# Designing a minibinder against an archaeal thioesterase-like domain

Tyrosine is the most distinctive residue of this site: two sit side by side on a target strand, another follows further along it, and one more lies near the C-terminus. The target is an archaeal fluoroacetyl-CoA-specific thioesterase-like domain-containing protein, possibly just one domain of it, and the binder was a 79-residue miniprotein.

Target sequence: MYMLEIPEGITYTMTFEVSPGDIEDFLSEYGIDVLSTSRLLHYMALAARELLKKYIPADHTSVGYYFEIYHLKPTTIGERVSITAKLIKIDKYKAEFELTVESGNDIVARARHKRRMISVQELLRRVYGV

Starting binder: METPLEKYVKEIEEALDKQMEKVLEAIKNGSKKIKFRLPAPYVPDELNEKIFSKFFGIIAKALFENNRDKGVLYEIEFI

Here is the predicted structure of the unmutated complex.
């Protein structure tokens, strides 16, 4: 497997606006519309995946194998949220990220995340035995 | 028609459902921290989102770690 050299310290920032589809359903029944941690985890994983996508071959992808998230502050519908993924370590096919999530001047969440870069064929073989 | 990915997702969801009774009982008994393991070599990002969406409440901390031979460990702490 051959991978492009990926410089440590690069970042990728994505922004989204909290929408009704992002809200914790349980709390919404009581009129409390806050971004769910599951949706936040989705966006964080997406940011790290998109950062790597620029450098890996088209027949490769990445899969997460470690996620430690601290969801520090609630956000509500209409808030704009920014996620910055920073590549802090790369070792062959493994990449480690530090993620920071902000809304306005507040830190909403922090995370450490690790992804493995793998060919799509190898992933399919490991998951489905094909 | 069911794709291979859809079939894989169903198998993981069934394994999760078997564990959910114990997890929900722990939450009902006041546990703020839960821990479980899925017997799967990898969990795709989209499926991880679905797994976390099954927990109601505000998650203060979440950890998951893939261990190829032991499955995927989940550790979740609520506010």

All structures and effects here were computed, and none has been confirmed by experiment. Each mutant was made from the best design so far and compared with it. The starting binder could not be placed reliably on the target, so its contacts were unknown.

## The binder's helices and second strand

Y8F removed a hydroxyl from binder helix 1. The mutant was predicted to bind worse and was dropped. Its placement was also uncertain, so no contact could explain the loss.

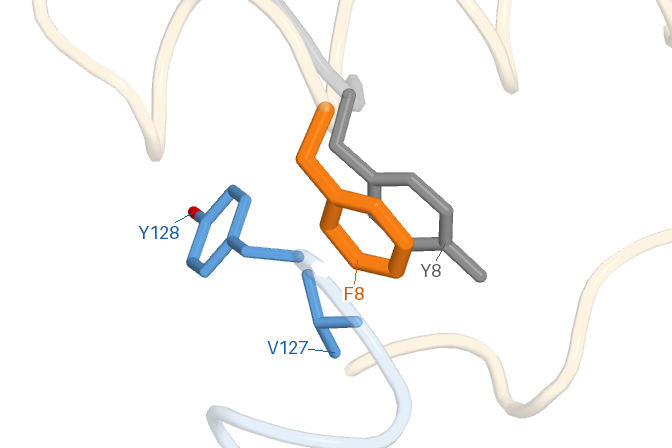
Y8F near target V127 and Y128, with the old side chain in gray, the new one in orange and target residues in blue. These views use one predicted model apiece and draw its polar contacts as dashes; only those that persist from model to model count as bonds in the text.

E65L replaced an acid on binder strand 2 with a hydrophobic side chain. Predicted affinity fell, and the position of the binder remained unresolved.

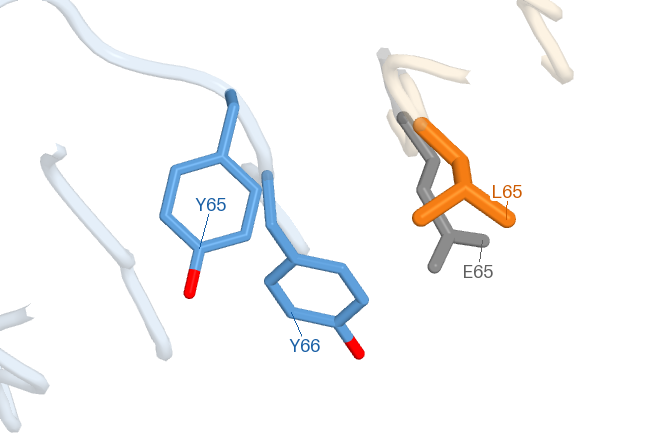
E65L with target Y65 and Y66.

D45Y put an aromatic ring in place of a short acid on binder helix 2. Predicted binding was weaker. The lost charge or the added bulk might have mattered, but there was no dependable complex to tell them apart.

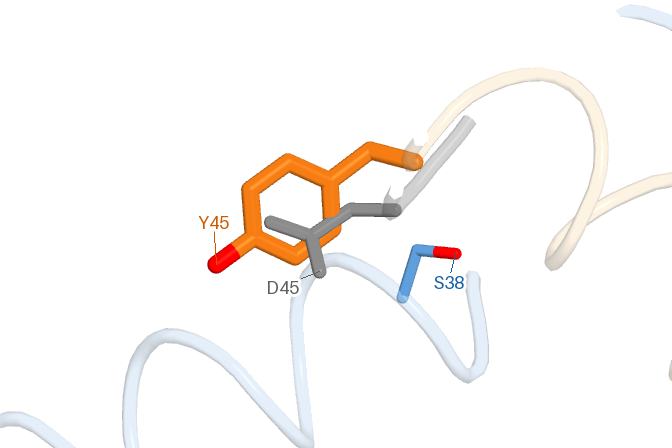
D45Y near target S38, with the old binder superposed on the new pose.

F52S+I59Q+A62I made two hydrophobic binder positions polar, in helix 2 and a loop, and enlarged a residue on strand 2. This mutant was predicted to bind worse, with no settled pose and no way to single out one change.

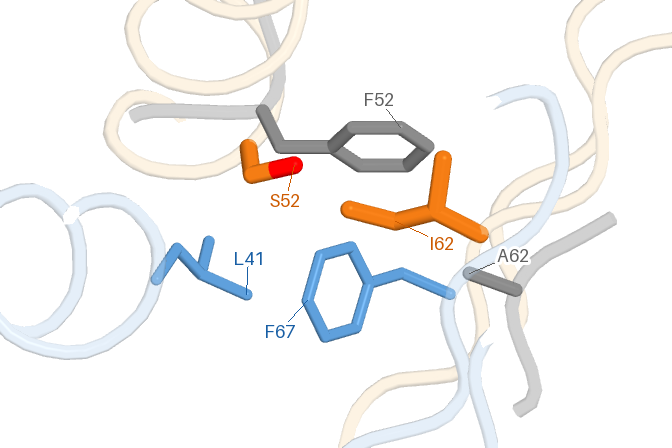
A62I and F52S near target L41 and F67, with the old binder superposed on the new pose.

N66S shortened a polar side chain on binder strand 2. Predicted affinity stayed about level and the placement was still doubtful, so the change was not kept.

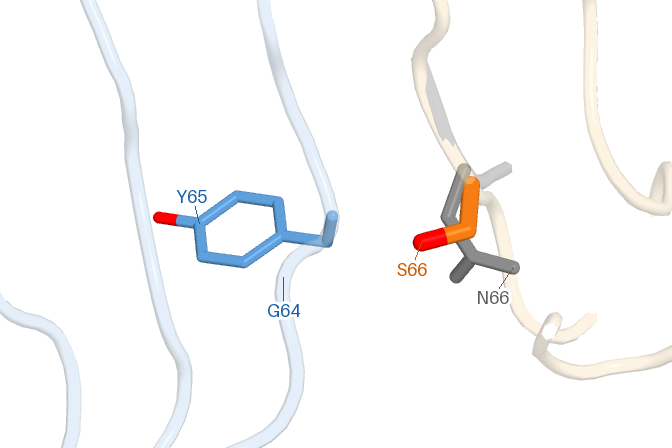
N66S with target G64 and Y65.

L5F+D45Y+E49Q added an aromatic ring to each of binder helices 1 and 2 and removed two negative charges. Predicted binding weakened, again without a trustworthy interface. D45Y had already been unfavorable alone, so this said little about the other two changes.

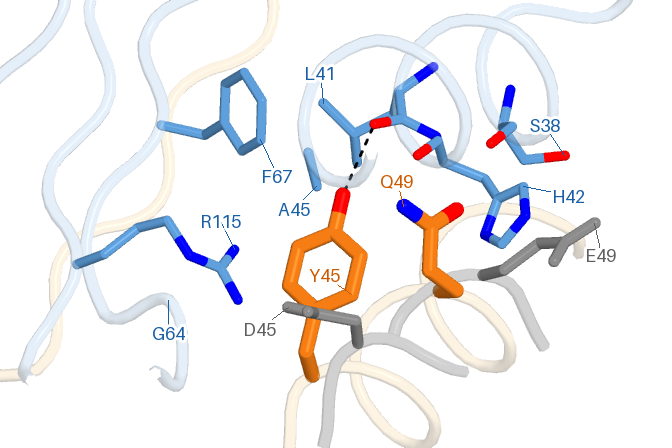
D45Y and E49Q among target S38, L41, H42, A45, F67 and R115.

Y8L exchanged the tyrosine of binder helix 1 for a smaller aliphatic residue. Predicted affinity fell. As with Y8F, the pose was too uncertain to show why.

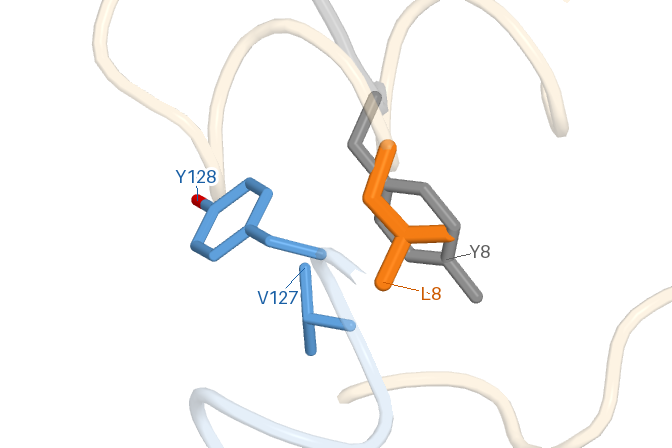
Y8L with target V127 and Y128.

P4K placed a flexible, positive side chain near the start of binder helix 1. The mutant was predicted to bind worse and remained poorly placed. Proline often suits the first turn of a helix, which may have been relevant.

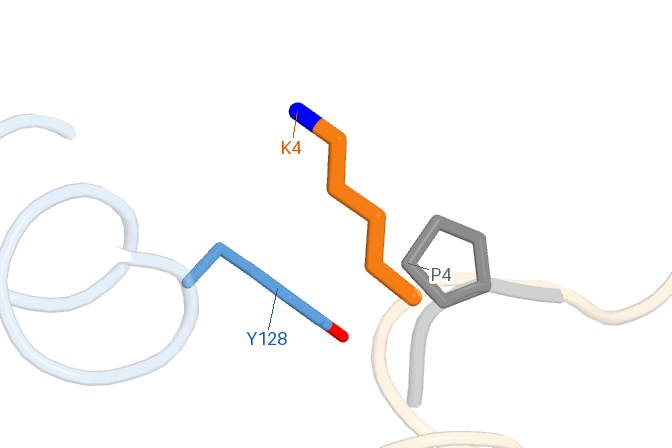
P4K with target Y128.

E49Y+F56W+A62V enlarged binder side chains in helix 2, the following loop and strand 2. Predicted binding was weaker. The added bulk produced no reliable pose, and the three effects could not be separated.

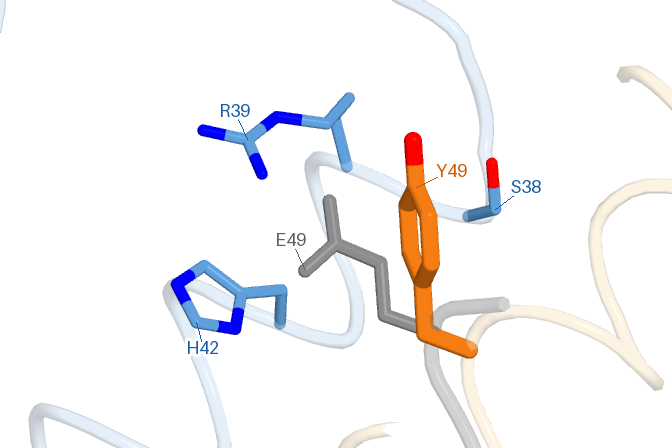
E49Y with target S38, R39 and H42.

E49D kept the charge on binder helix 2 but shortened its reach by one carbon. Predicted affinity fell, which hinted that length mattered, although the complex was too uncertain to confirm it.

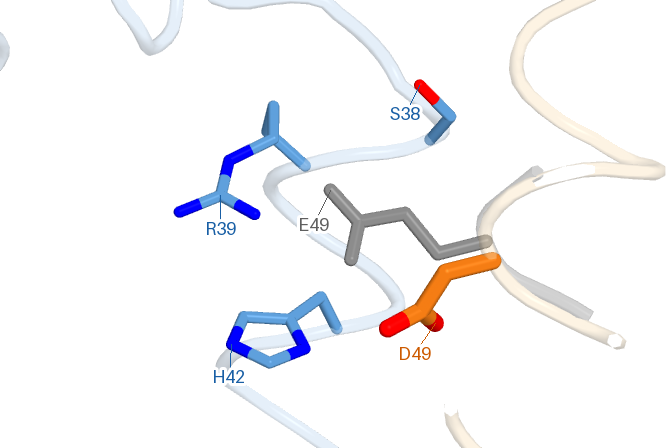
E49D with target S38, R39 and H42.

D45E did the reverse one turn earlier, lengthening an acid. It was predicted to bind worse and gave no dependable contacts. The starting binder remained the best design so far.

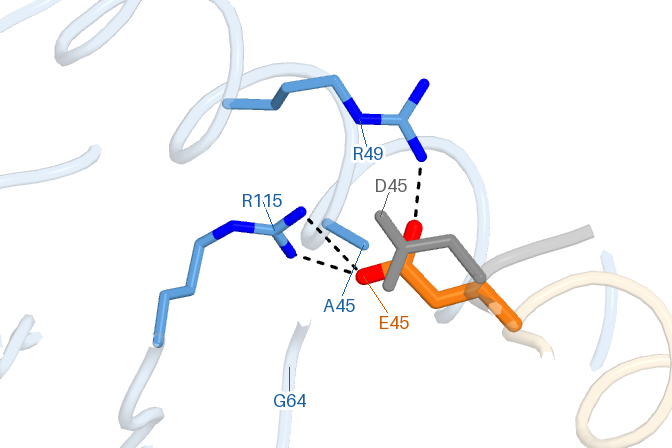
D45E with target A45, R49, G64 and R115.

A60K replaced a small residue at the start of binder strand 2 with a long, positive one. Predicted affinity rose sharply, and the change was carried forward. The binder now had a credible pose, with the backbone of K60 hydrogen-bonded to the backbone of target H71 and strand 2 running antiparallel to the target strand. That bond does not need a lysine side chain, so the contacts did not explain the size of the gain. Lysine may have favored the strand conformation or the pairing register more than alanine did.

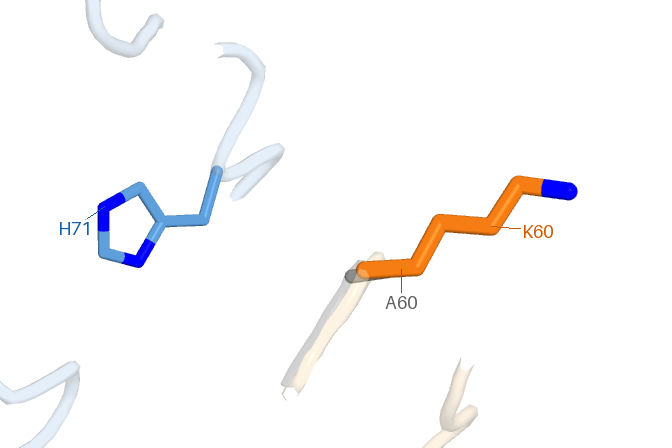
A60K with target H71.

## Along the target strand from Y65 to H71

N66S was tried in this new background, where binder N66 lay against target Y65 and shared a backbone hydrogen bond with it. The mutant was predicted to bind better and became the best design so far. Serine kept both interactions. Elsewhere, binder E49 gained contact with target R39, and binder F64 lost contact with target Y65. The smaller side chain may have fitted the end of the paired strand more easily. The same change had been neutral earlier, perhaps because there was then no defined interface to refine.

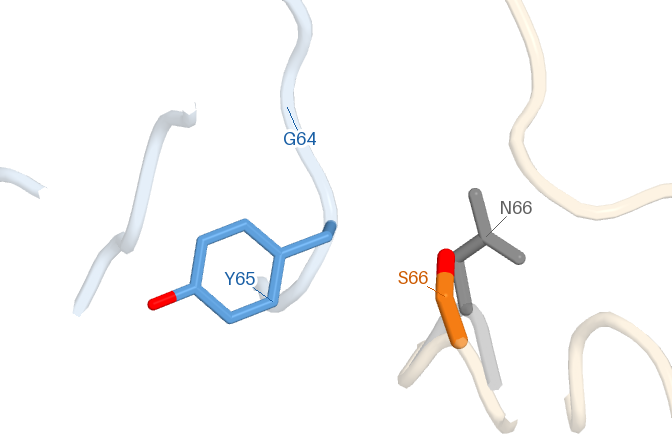
N66S with target G64 and Y65.

F64I altered a binder residue that rested on target F67 and was hydrogen-bonded to it, backbone to backbone. Predicted binding was stronger, and the change was kept. Isoleucine preserved both interactions and also reached target L41, though that contact did not persist in later designs. Binder E49 and K61 lost contact with target R39 and E68, respectively. A compact, beta-branched side chain probably suited both the strand and its hydrophobic surroundings.

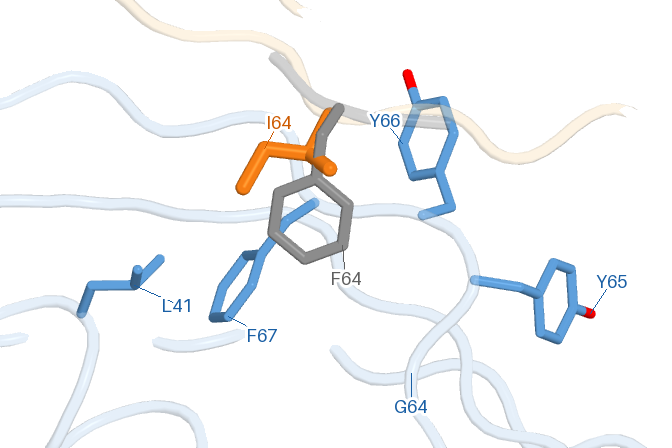
F64I with target L41, G64, Y65, Y66 and F67.

K7R+F56P+E65V changed three separate parts of the binder. K7 had no consistent target contact, F56 leaned on target F26 from a loop, and E65 lay against target Y66. Predicted affinity rose, and all three changes were carried forward. R7 still made no regular contact, P56 only grazed F26, and V65 stayed against Y66. A salt bridge between binder E46 and target R49 disappeared. Valine favors strands more than leucine or glutamate does, and proline could have stiffened the loop, but no mutant isolated any of these changes.

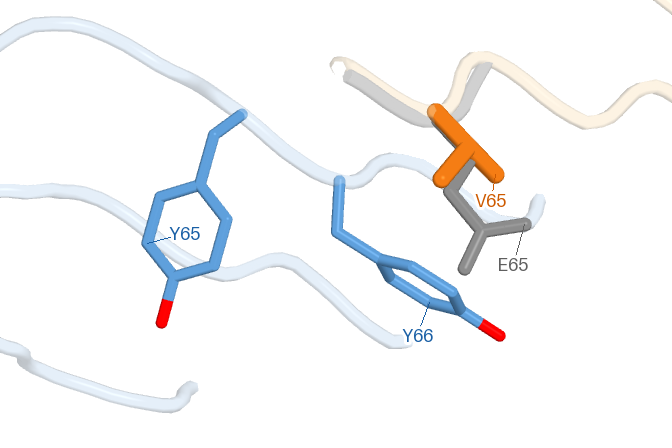
E65V with target Y65 and Y66.

K60S+L63H+I64Y changed three residues of the paired binder strand. K60 had the backbone bond to target H71, L63 touched target Y66 and E68, and I64 touched and backbone-paired with target F67. The mutant was predicted to bind worse and was set aside. All those interactions survived, and Y64 also reached target Y65 and Y66. Binder E46 gained contact with target H42 and a salt bridge to target R49, while binder E49 touched target R39 but lost its hydrogen bond to H42. A ring at binder position 64 may again have fitted less well than isoleucine, but the other two changes could equally have been responsible.

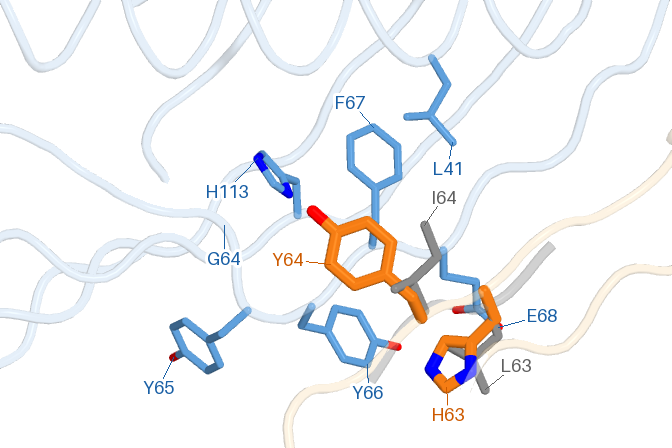
I64Y and L63H with target L41, Y65, Y66, F67, E68 and H113.

S53M+I59L+I64M involved binder S53, which just brushed target S38, I59, which rested on target T37, and I64, paired with target F67. Predicted affinity fell steeply, and the mutant was discarded. Yet M53 made firmer contact with S38, and L59 added a backbone hydrogen bond to T37. Binder I58 reached target V34 and H71, and the salt bridge from binder E46 to target R49 returned. M64 kept its backbone bond, but its side chain moved from F67 to target Y65. Losing two beta-branched residues may have outweighed the new contacts, although the cost could not be assigned to one change.

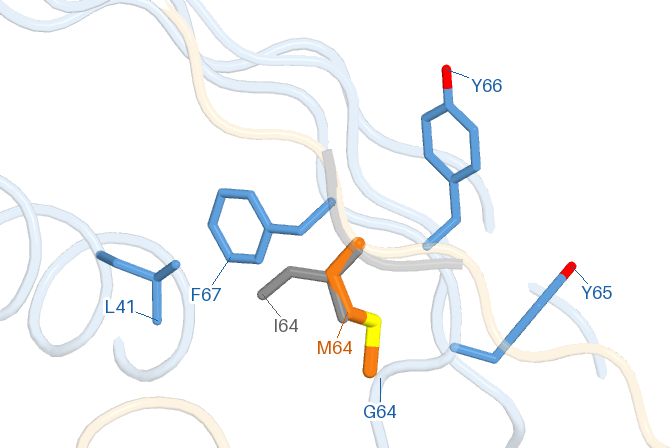
I64M with target L41, G64, Y65, Y66 and F67.

## The target's C-terminal helix and the area around H71

Y8L was tried with binder Y8 now lying against target V127 and Y128. Predicted binding was weaker, so the tyrosine stayed. Leucine made only a glancing contact with Y128. Binder L5 lost its contact with Y128, and binder P4 shifted from target V130 to Y128. The larger ring probably filled this patch and held helix 1 in place. The earlier loss with Y8F suggested that the hydroxyl might matter too, though that result came from an uncertain pose.

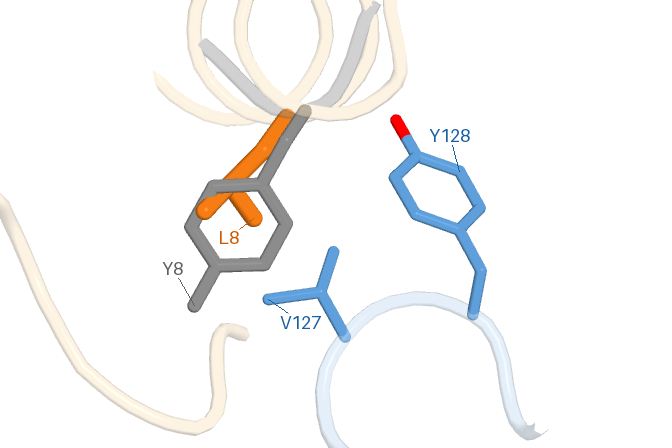
Y8L with target V127 and Y128.

I79Y changed the binder's C-terminal residue, which had no lasting contact with the target. Predicted affinity was essentially unchanged, and the change was not kept. Y79 formed a hydrogen bond to the backbone of target H71. Such a bond may have done little more than replace one to water.

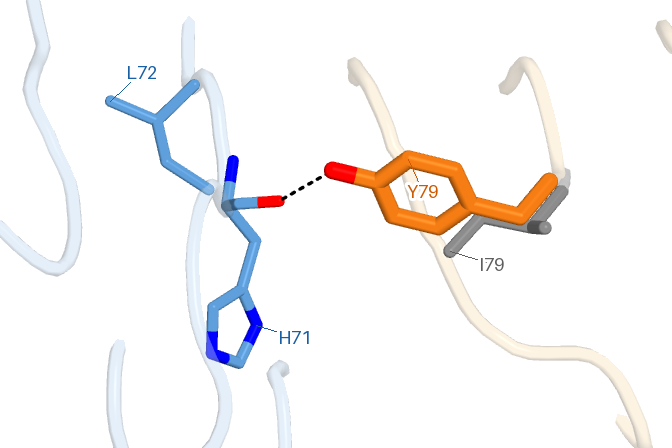
I79Y with target H71 and L72.

## The interface as a whole

The best design overall carried K7R+F56P+A60K+F64I+E65V+N66S. It was predicted to bind far better than the starting binder, and its interface was modelled with confidence.

Final binder: METPLERYVKEIEEALDKQMEKVLEAIKNGSKKIKFRLPAPYVPDELNEKIFSKFPGIIKKALIVSNRDKGVLYEIEFI

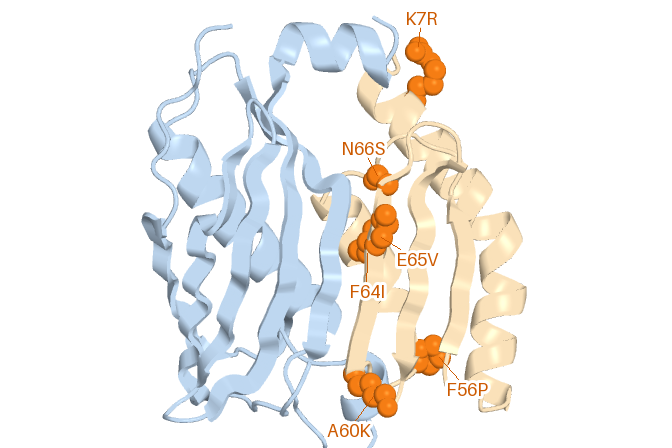
The final complex, with the target in pale blue, the binder in pale orange and the side chains that differ from the start as orange spheres.

The predictions favored a binder that paired with the target strand, with backbone hydrogen bonds from binder positions 60, 62, 64 and 66 to target H71, I69, F67 and Y65. Single changes supported lysine at 60, a beta-branched hydrophobic residue at 64 against target F67, and a small serine at 66. Binder L63 and V65 covered target Y66, and binder K61 lay along target Y70.

Beside the strand, hydrophobic binder residues met the target's helices: F52 at S38 and L41, I58 at F26 and L27, and I59 at T37. Binder Y8 and Y42 both covered target V127 and Y128, flanked by binder P4 and L5, and tyrosine was favored at position 8. Acids answered the target's arginines. Binder D45 formed salt bridges to target R49 and R115, and binder E49 formed one to target R39 as well as a hydrogen bond to H42. Every mutant that altered either acid was predicted to bind worse, though all of these had uncertain poses.

The predictions argued against shrinking binder Y8 and, more tentatively, against altering those acids or putting a ring or a flexible chain at binder position 64. Binder R68 sat close to target R126, a possible repulsion that was never tested. Adding contacts did not reliably raise predicted affinity, and the favored design kept compact side chains at positions 62 to 66 of the paired strand.